A phenylalanine sits in a surface loop of the target, a bulky aromatic residue beside serines, a threonine and a glycine. The target is a bacterial dTDP-4-dehydrorhamnose 3,5-epimerase, an enzyme on the route to the sugar rhamnose. The binder is a 66-residue miniprotein that meets this loop and its surroundings with its first strand, the loop after it and its first helix. Every structure and outcome here is a computer prediction, taken from a model's own scoring of the interface; nothing is measured, and whether any design really binds is unknown.

Target sequence: MKAEPLKILGMFLITLEKHGDERGFFLETYRESLFAEFGIHDKFVQDNRSFSLKNVLRGMHYQIQKPKANMVSVLRGKIFDVGVDLRQNSSTFGQWCGVELSAEKPQHLFLPAGVAHGFCTLSDENEMTYKCAGYYDPNDEGGLLWNDPIVGIEWPVANPLINERDNTFPTLSEISAWRLPQLSL
Starting binder sequence: MVYIGIQNNVVYVFYDEDTTPEEREEGLKVAEFLREKLEKALEKKGDDSEVPIYIVYPDGSIEEYK

Modelled complex:
């Protein structure tokens, strides 16, 4: 495994090492001690799996009072996976970083607490997994509009399929400060 | 520390009593970046309004950053 820091502070692209032959493959996807050497000390307590068709966009999601880190991988297909820095004391506040994740090149995108997450799907069928460093709390959800003009995410899909909730999130200019991730306690 | 906020097309830079000169410089760079992005977004909508940056000091005083 190799970890590459990204332009948003605390985001990493982690490249996994796949071992295989004509019968199949094996890879280690997570080892706590190795990730600690990368500077990732989060305790991952919940794993999720999702399936989406082509041109689906979900995001931008975060938690307000209980911000949590996420680590995202693709099991089938290909996605454009995006973080937006909503940490108000960050030198990269309001910036975004996106990477292509695929089943063919096993990688994790690590997003620290306070970085909002979203993605759009690029293949006909897409299956992803993510580890969370905190439990999902439906009463603590925050959202940022996917096409917010300040952040200016460059999505590779022109007319994505988005649910009503995600398409009605506030812009960065509309979110009150107490509705952004609360990291200073 | 330095905290940055955006509200209603205004950029705020909050200093606390422990804010260092380096943190002030970085915070103003972030604020300038956000002002530029916000002004470009407004211009695309035909709005030539300038986006103010306000510095908020620990004593509550406010200064406009030019």
């Amino acid at each position: 495994m190799k970890a590459e820091p990204l332009k948003i502070l605390g985001m990493f692209l982690i490249t996994l090492e796949k071992h295989g032959d004509e019968r199949g493959f094996f890879l280690e996807t997570y080892r706590e001690s190795l990730f600690a050497e990368f500077g990732i000390h989060d305790k991952f307590v919940q794993d999720n799996r999702s399936f989406s068709l082509k041109n689906v966009l979900r995001g931008m999601h975060y938690q307000i009072q209980k911000p949590k880190a996420n680590m995202v991988s693709v099991l089938r297909g290909k996605i454009f996976d995006v973080g937006v820095d909503l940490r108000q004391n960050s030198s990269t506040f309001g910036q975004w970083c996106g990477v292509e994740l695929s089943a063919e090149k096993p990688q994790h995108l690590f997003l620290p607490a306070g970085v909002a997450h979203g993605f759009c799907t690029l293949s006909d069928e897409n299956e992803m997994t993510y580890k969370c460093a905190g439990y999902y709390d439906p009463n603590d959800e925050g959202g940022l509009l996917w096409n917010d003009p300040i952040v200016g995410i460059e999505w590779p899909v022109a007319n994505p399929l988005i649910n009503e909730r995600d398409n009605t999130f506030p812009t960065l200019s509309e979110i009150s400060a107490w509705r952004l991730p609360q990291l200073s306690l | 520390m330095v905290y940055i906020g955006i509200q209603n097309n205004v950029v705020y830079v909050f200093y606390d009593e422990d804010t260092t000169p380096e943190e002030r410089e970085e915070g103003l760079k972030v604020a300038e970046f956000l002002r530029e992005k916000l002004e470009k977004a407004l211009e695309k909508k035909g709005d030539d309004s300038e986006v103010p940056i306000y510095i908020v000091y620990p004593d509550g005083s406010i200064e406009e950053y030019k």

The phenylalanine is the target's Phe93. Around it lie the target's Gln88 to Ser91, Gln95, a loop from Pro149 to Gly152, and a patch that includes Leu172 and Ser173. Each candidate below edits the running best, which at first is the starting design.

Problem. The first candidate puts proline in place of Tyr3 and methionine in place of Glu26. In the binder's first strand, Tyr3 lies against the target's Gln88 and Asn89; on the helix, Glu26 rests on the target's Ser91. What becomes of the complex?

Solution. The pair is predicted to destabilize the complex strongly, so the starting design stays. Neither new side chain is placed reliably. Proline cannot offer a backbone N-H and often disrupts strands, a likely contributor, though the two edits are not separated.

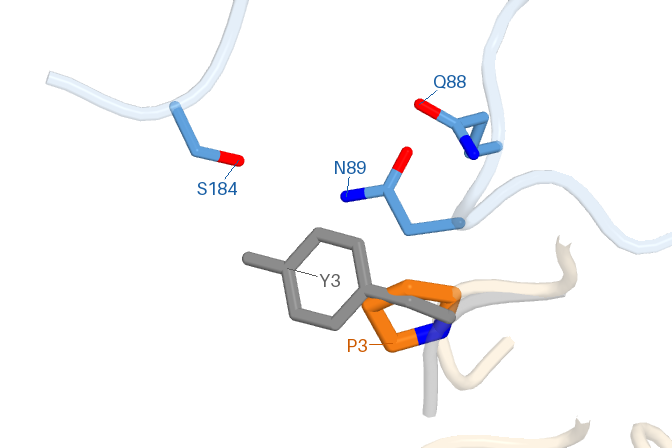
Proline in place of the binder's Tyr3, laid onto the earlier design's pose, with the old side chain gray, the new one orange and the target's Gln88, Asn89 and Ser184 blue. The close-ups each come from a single predicted structure, whose polar contacts are dashed; some don't hold up in repeat predictions, and the text doesn't count them.

Problem. Next comes arginine in place of Lys37. This helix lysine lies along the target's Ile150 and makes no hydrogen bond to the target. Both residues are positively charged; does the exchange matter?

Solution. It is predicted to stabilize the complex, and Arg37 joins the running best. Its side chain hydrogen-bonds to the backbone of the target's Pro149, Ile150 and Val151 while still covering Ile150, and the binder's Val30 now also touches Phe93. Arginine's larger polar end, with more hydrogen-bonding groups, probably explains the gain.

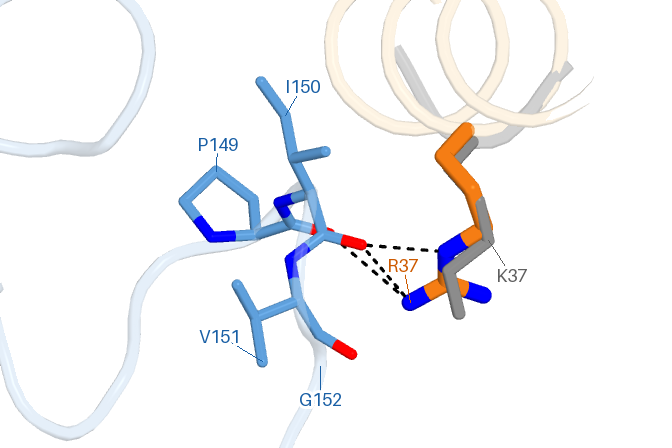
Arginine in place of the binder's Lys37, near the target's Pro149, Ile150, Val151 and Gly152.

Problem. Now glutamine replaces Val30 and asparagine replaces Arg37. Val30 touches the target's Ser91 and Phe93; Arg37 holds the backbone bonds just described. Can shorter or more polar side chains serve?

Solution. Together they are predicted to destabilize the complex strongly, and the running best is unchanged. The model settles on no dependable position for either residue. Asparagine is shorter and uncharged, so it may fail to replace arginine's bonds, but the share of each edit is unknown.

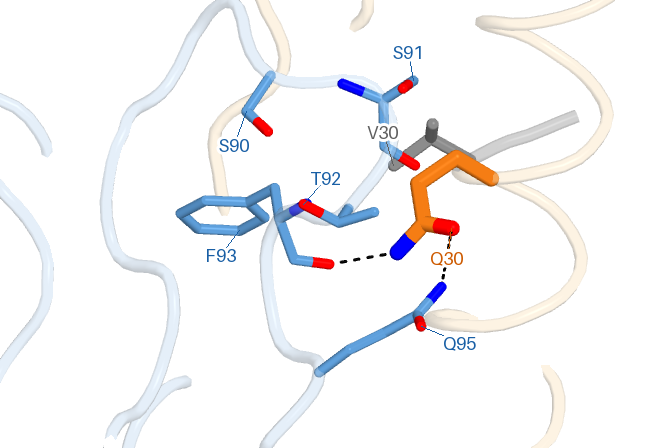
Glutamine in place of the binder's Val30, near the target's Ser90, Ser91, Thr92, Phe93 and Gln95.

Problem. Consider lysine in place of Glu26 with isoleucine in place of Val30. Glu26 rests on the target's Ser91, and Val30 on Ser91 and Phe93. One edit reverses a charge; the other adds a single carbon.

Solution. This candidate, too, is predicted to destabilize the complex strongly, and it is set aside. Neither replacement is modelled with confidence, so the contacts do not say whether the charge or the added bulk is to blame.

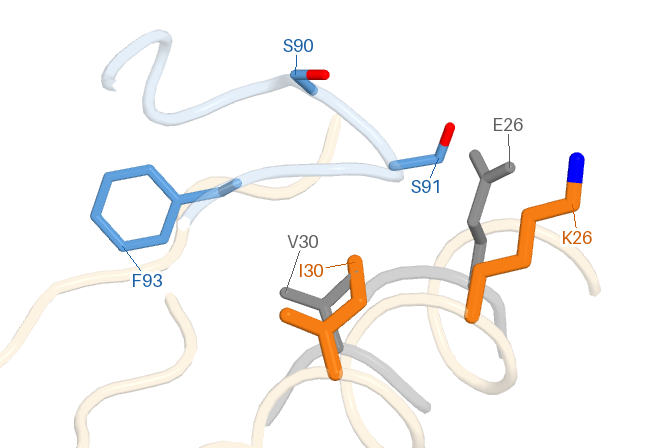
Isoleucine in place of the binder's Val30 and lysine in place of its Glu26, near the target's Ser90, Ser91 and Phe93.

Problem. Threonine replaces Val2 and alanine replaces Val30. Val2, in the first strand, only grazes the target's Gln88 and Asn89, while Val30 touches Ser91 and Phe93. What does trimming the helix residue do?

Solution. The pair is predicted to destabilize the complex, though less severely than the previous one, and the running best stands. Thr2 grazes the same residues as before. Ala30 keeps Ser91 but loses Phe93, probably because it is too small. The binder's Asn9 also loses its hydrogen bonds to Ser173, and Glu26 its contact with Ser91.

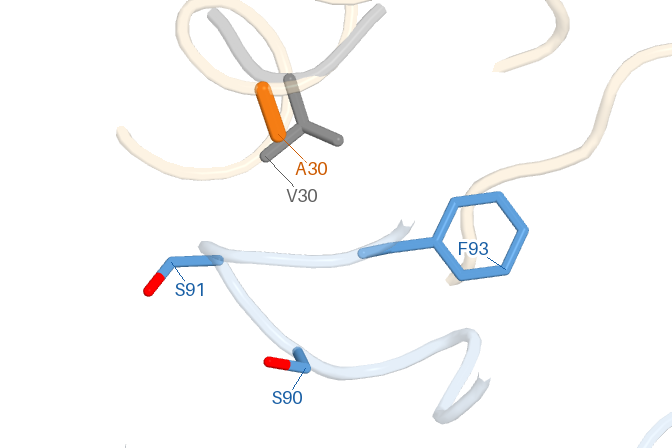
Alanine in place of the binder's Val30, near the target's Ser90, Ser91 and Phe93.

Problem. Here alanine in place of Val30 is made alone, with Val2 left as it was. The valine's contacts are again the target's Ser91 and Phe93. Does the edit behave differently without its partner?

Solution. On its own it is still predicted to destabilize the complex, and it is not kept. The same contacts vanish: Phe93 at position 30, Ser173 at Asn9, Ser91 at Glu26. The alanine is therefore enough to cause the loss, which fits a missing piece of nonpolar surface.

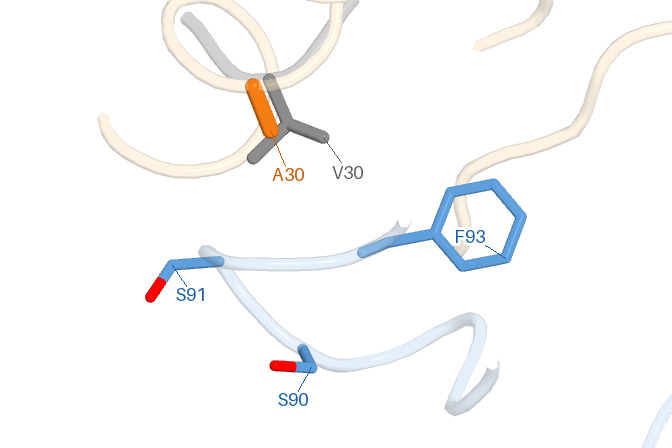
Alanine in place of the binder's Val30 as a single edit, near the target's Ser90, Ser91 and Phe93.

Problem. Aspartate takes the place of Leu38, a helix residue that covers the target's Ile150. How does a negative charge fare there?

Solution. It is predicted to destabilize the complex strongly; the running best keeps Leu38. The aspartate has no reliable modelled position. A charged group is a poor partner for isoleucine's nonpolar side chain, which likely accounts for the result.

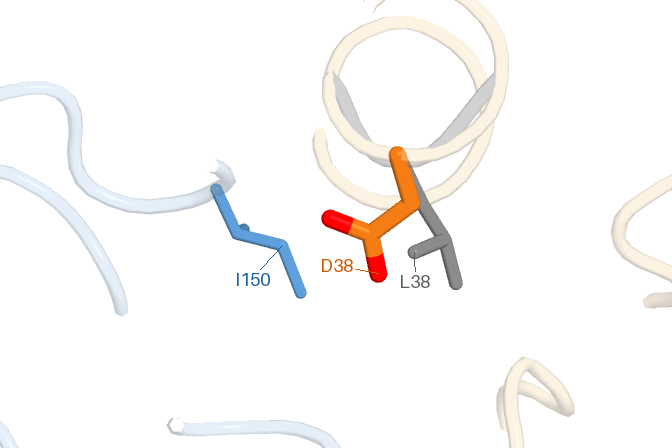
Aspartate in place of the binder's Leu38, laid onto the earlier design's pose, near the target's Ile150.

Problem. Isoleucine replaces Met1 and valine replaces Tyr3. Met1 just brushes the target's Asn89; Tyr3 lies on Gln88 and Asn89. Is the large aromatic ring needed?

Solution. The pair is predicted to stabilize the complex, and both edits enter the running best. Yet the contacts shrink: Val3 touches only Gln88, and Ile1 has no steady contact. They do not explain the gain, nor show which edit brings it.

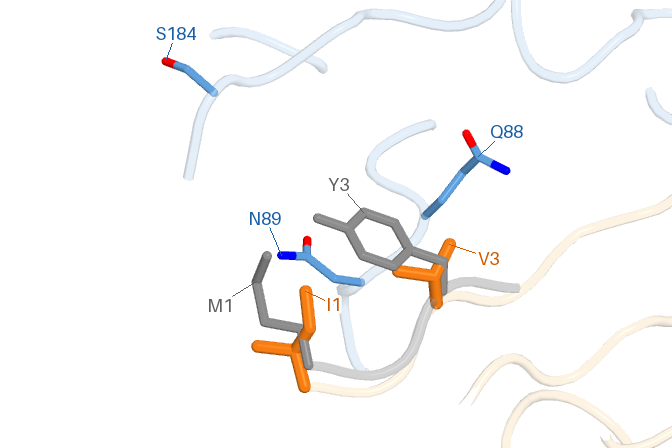
Valine in place of the binder's Tyr3 and isoleucine in place of its Met1, near the target's Gln88, Asn89 and Ser184.

Problem. Serine replaces both Glu26 and Val30. The glutamate rests on the target's Ser91, the valine on Ser91 and Phe93. Can small polar groups do the work?

Solution. The double edit is predicted to destabilize the complex strongly and is dropped. Ser30 gains a side-chain hydrogen bond to the backbone of Ser91, but its contact with Phe93 goes, Ser26 only skims Ser91, and the binder's Asn8 and Asn9 lose their bonds to Ser173. One new polar bond probably cannot repay those losses.

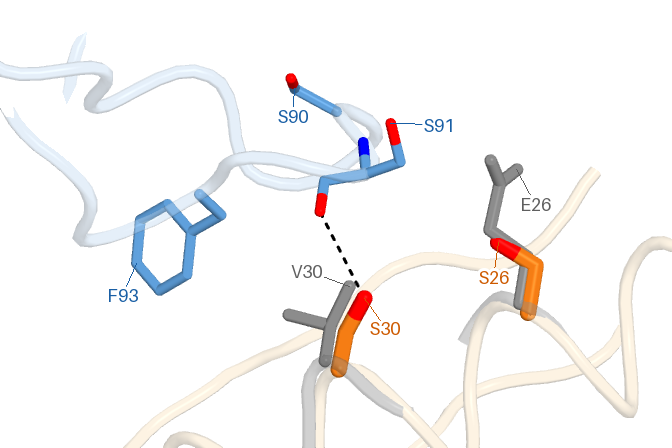
Serine in place of the binder's Val30 and Glu26, near the target's Ser90, Ser91 and Phe93.

Problem. Leucine replaces Glu26, and lysine returns in place of Arg37. Glu26 touches the target's Ser91; Arg37 covers Ile150 and bonds to the backbone of Ile150 and Val151.

Solution. The complex is predicted to be strongly destabilized, so Glu26 and Arg37 remain. Neither new side chain is confidently placed. Losing arginine's hydrogen bonds may contribute, but the leucine's part cannot be separated.

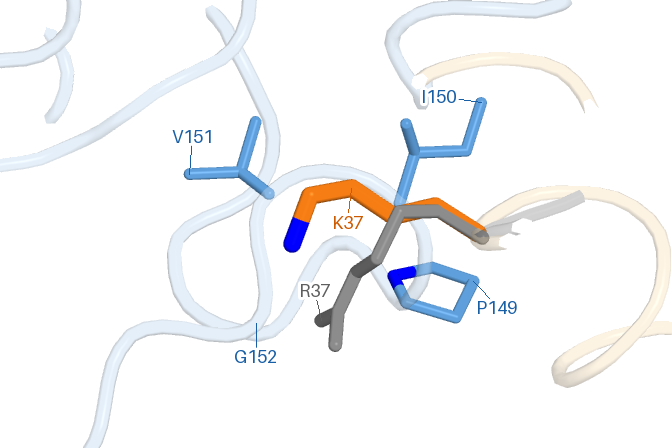
Lysine in place of the binder's Arg37, laid onto the earlier design's pose, near the target's Pro149, Ile150, Val151 and Gly152.

Problem. Valine replaces Ile1 and leucine replaces Phe33. Ile1 has no steady contact; Phe33, on the helix, lies against the target's Gln95. Will a smaller, non-aromatic residue do?

Solution. The two edits are predicted to destabilize the complex strongly, and the running best holds. Both positions become uncertain in the model. Loss of the broad aromatic ring beside Gln95 is a plausible cause, not an isolated one.

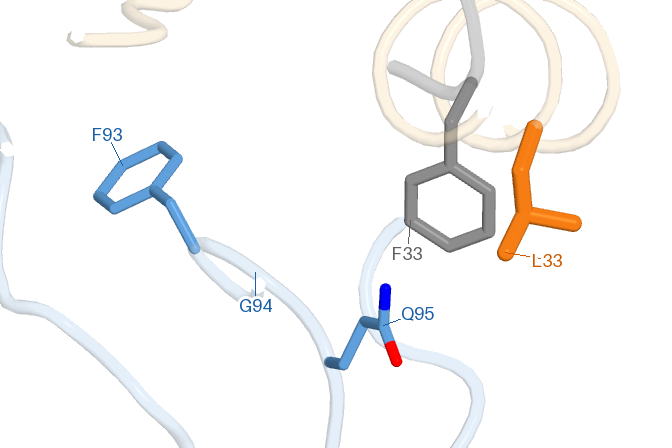
Leucine in place of the binder's Phe33, near the target's Phe93, Gly94 and Gln95.

Problem. Leucine goes in place of Ala41, a small helix residue resting on the target's Pro149. Does more nonpolar surface help?

Solution. It is predicted to destabilize the complex strongly, and Ala41 stays. Leu41 reaches both Pro149 and Ile150, but Asn8 and Asn9 of the binder lose their hydrogen bonds to Ser173. The extra bulk may shift the binder on the target.

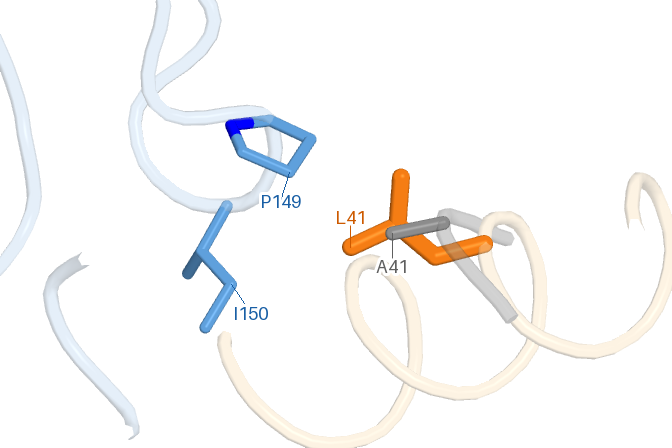
Leucine in place of the binder's Ala41, near the target's Pro149 and Ile150.

Problem. Prolines replace Ile4 and Gly5, neighbours in the first strand. Ile4 shares backbone hydrogen bonds with the target's Gln88 and touches Phe93; Gly5 only grazes Gln88.

Solution. The double edit is predicted to destabilize the complex strongly and is not carried forward. Pro4 has no steady contact, Pro5 lies on the target's Ala177, and the bonds from Asn8 and Asn9 to Ser173 disappear. Proline's lack of a backbone N-H likely undermines the pairing with Gln88.

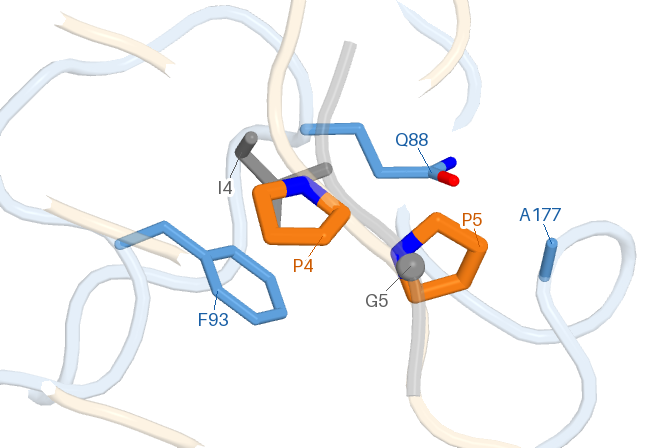
Proline in place of the binder's Gly5 and Ile4, near the target's Gln88, Phe93 and Ala177.

Problem. Phenylalanine replaces Leu34, the helix residue that meets the target's Phe93. Would ring against ring be an improvement?

Solution. It is predicted to destabilize the complex strongly, leaving Leu34 in place. The new ring has no trustworthy position. It is probably too large for the space leucine fills.

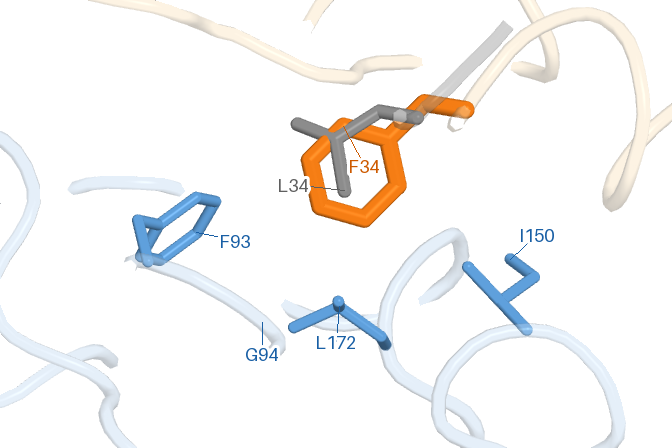
Phenylalanine in place of the binder's Leu34, near the target's Phe93, Gly94, Ile150 and Leu172.

Problem. Glutamine replaces Ile4 and valine replaces Leu38. Ile4 pairs by its backbone with the target's Gln88 and touches Phe93; Leu38 covers Ile150.

Solution. The pair is predicted to stabilize the complex, and both edits join the running best. Gln4 keeps the backbone bonds but leaves Phe93, as does Val30, while Val38 still covers Ile150. Asn8 gains a backbone hydrogen bond to Ser173, which may help, though the contacts do not settle which edit matters.

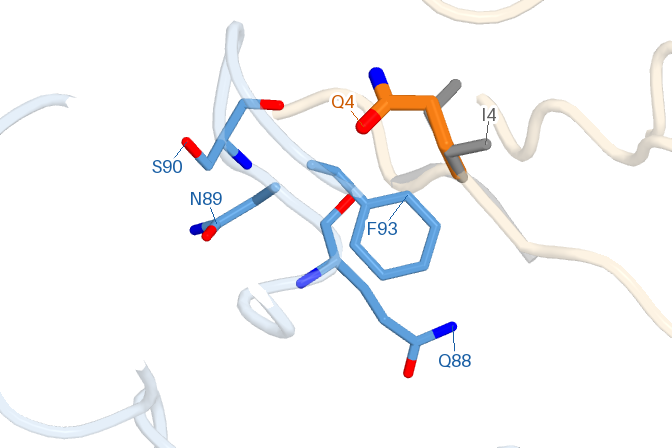
Glutamine in place of the binder's Ile4, near the target's Gln88, Asn89, Ser90 and Phe93.

Problem. Tyrosine takes the place of Leu34, which still lies on the target's Phe93. What does a ring carrying a hydroxyl do here?

Solution. It is predicted to destabilize the complex strongly, and the running best is unchanged. The tyrosine cannot be placed with confidence; as with phenylalanine, excess size is the likely reason.

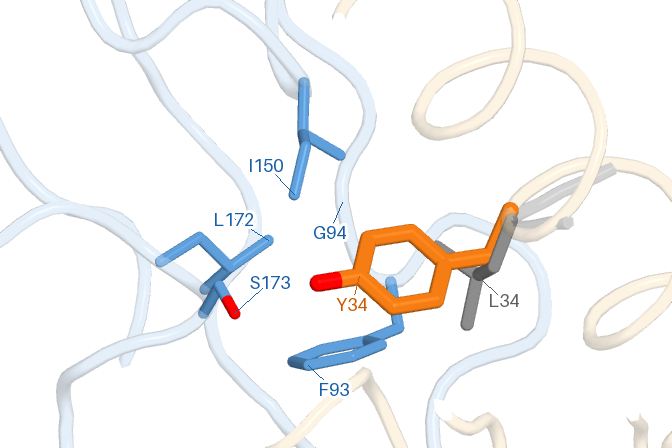
Tyrosine in place of the binder's Leu34, laid onto the earlier design's pose, near the target's Phe93, Gly94, Ile150, Leu172 and Ser173.

The overall best is therefore the design carrying Ile1, Val3, Gln4, Arg37 and Val38. Compared with the start, it is predicted to stabilize the complex strongly.

Final binder sequence: IVVQGIQNNVVYVFYDEDTTPEEREEGLKVAEFLRERVEKALEKKGDDSEVPIYIVYPDGSIEEYK

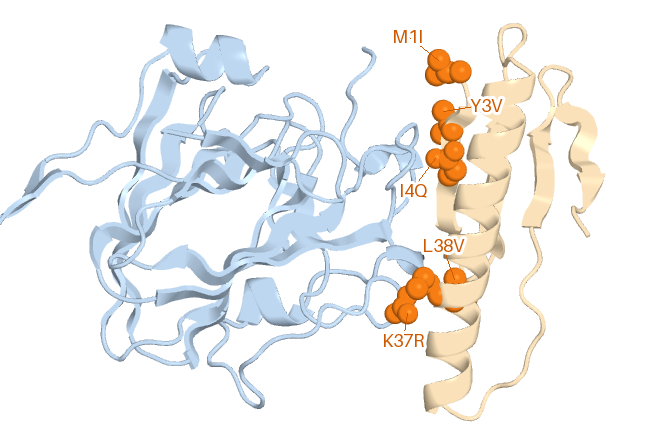
The whole final complex, with the target pale blue, the binder pale orange and the side chains that differ from the start shown as orange spheres.

What does this target want from a binder? The predictions favor a strand whose backbone pairs with the target's Gln88. Position 4 tolerates glutamine as well as isoleucine, and valine is accepted at position 3; prolines in this strand appear only in failing pairs. Asn8 and Asn9 should keep their hydrogen bonds to Ser173, which disappear in several weaker candidates.

On the helix, position 34 favors leucine against Phe93, and both larger aromatic residues fare badly. Position 30 favors valine: alanine alone is worse, and glutamine, isoleucine and serine fail in company. Position 37 favors arginine, long and able to bond to the backbone around Ile150. Position 38 needs a nonpolar side chain, leucine or valine, not aspartate. Position 41 favors small alanine over leucine. Phe33 and Glu26 are best left alone, with less certainty, since their replacements were only tried alongside other edits. Above all, added bulk or a new contact is no guarantee of a better predicted complex.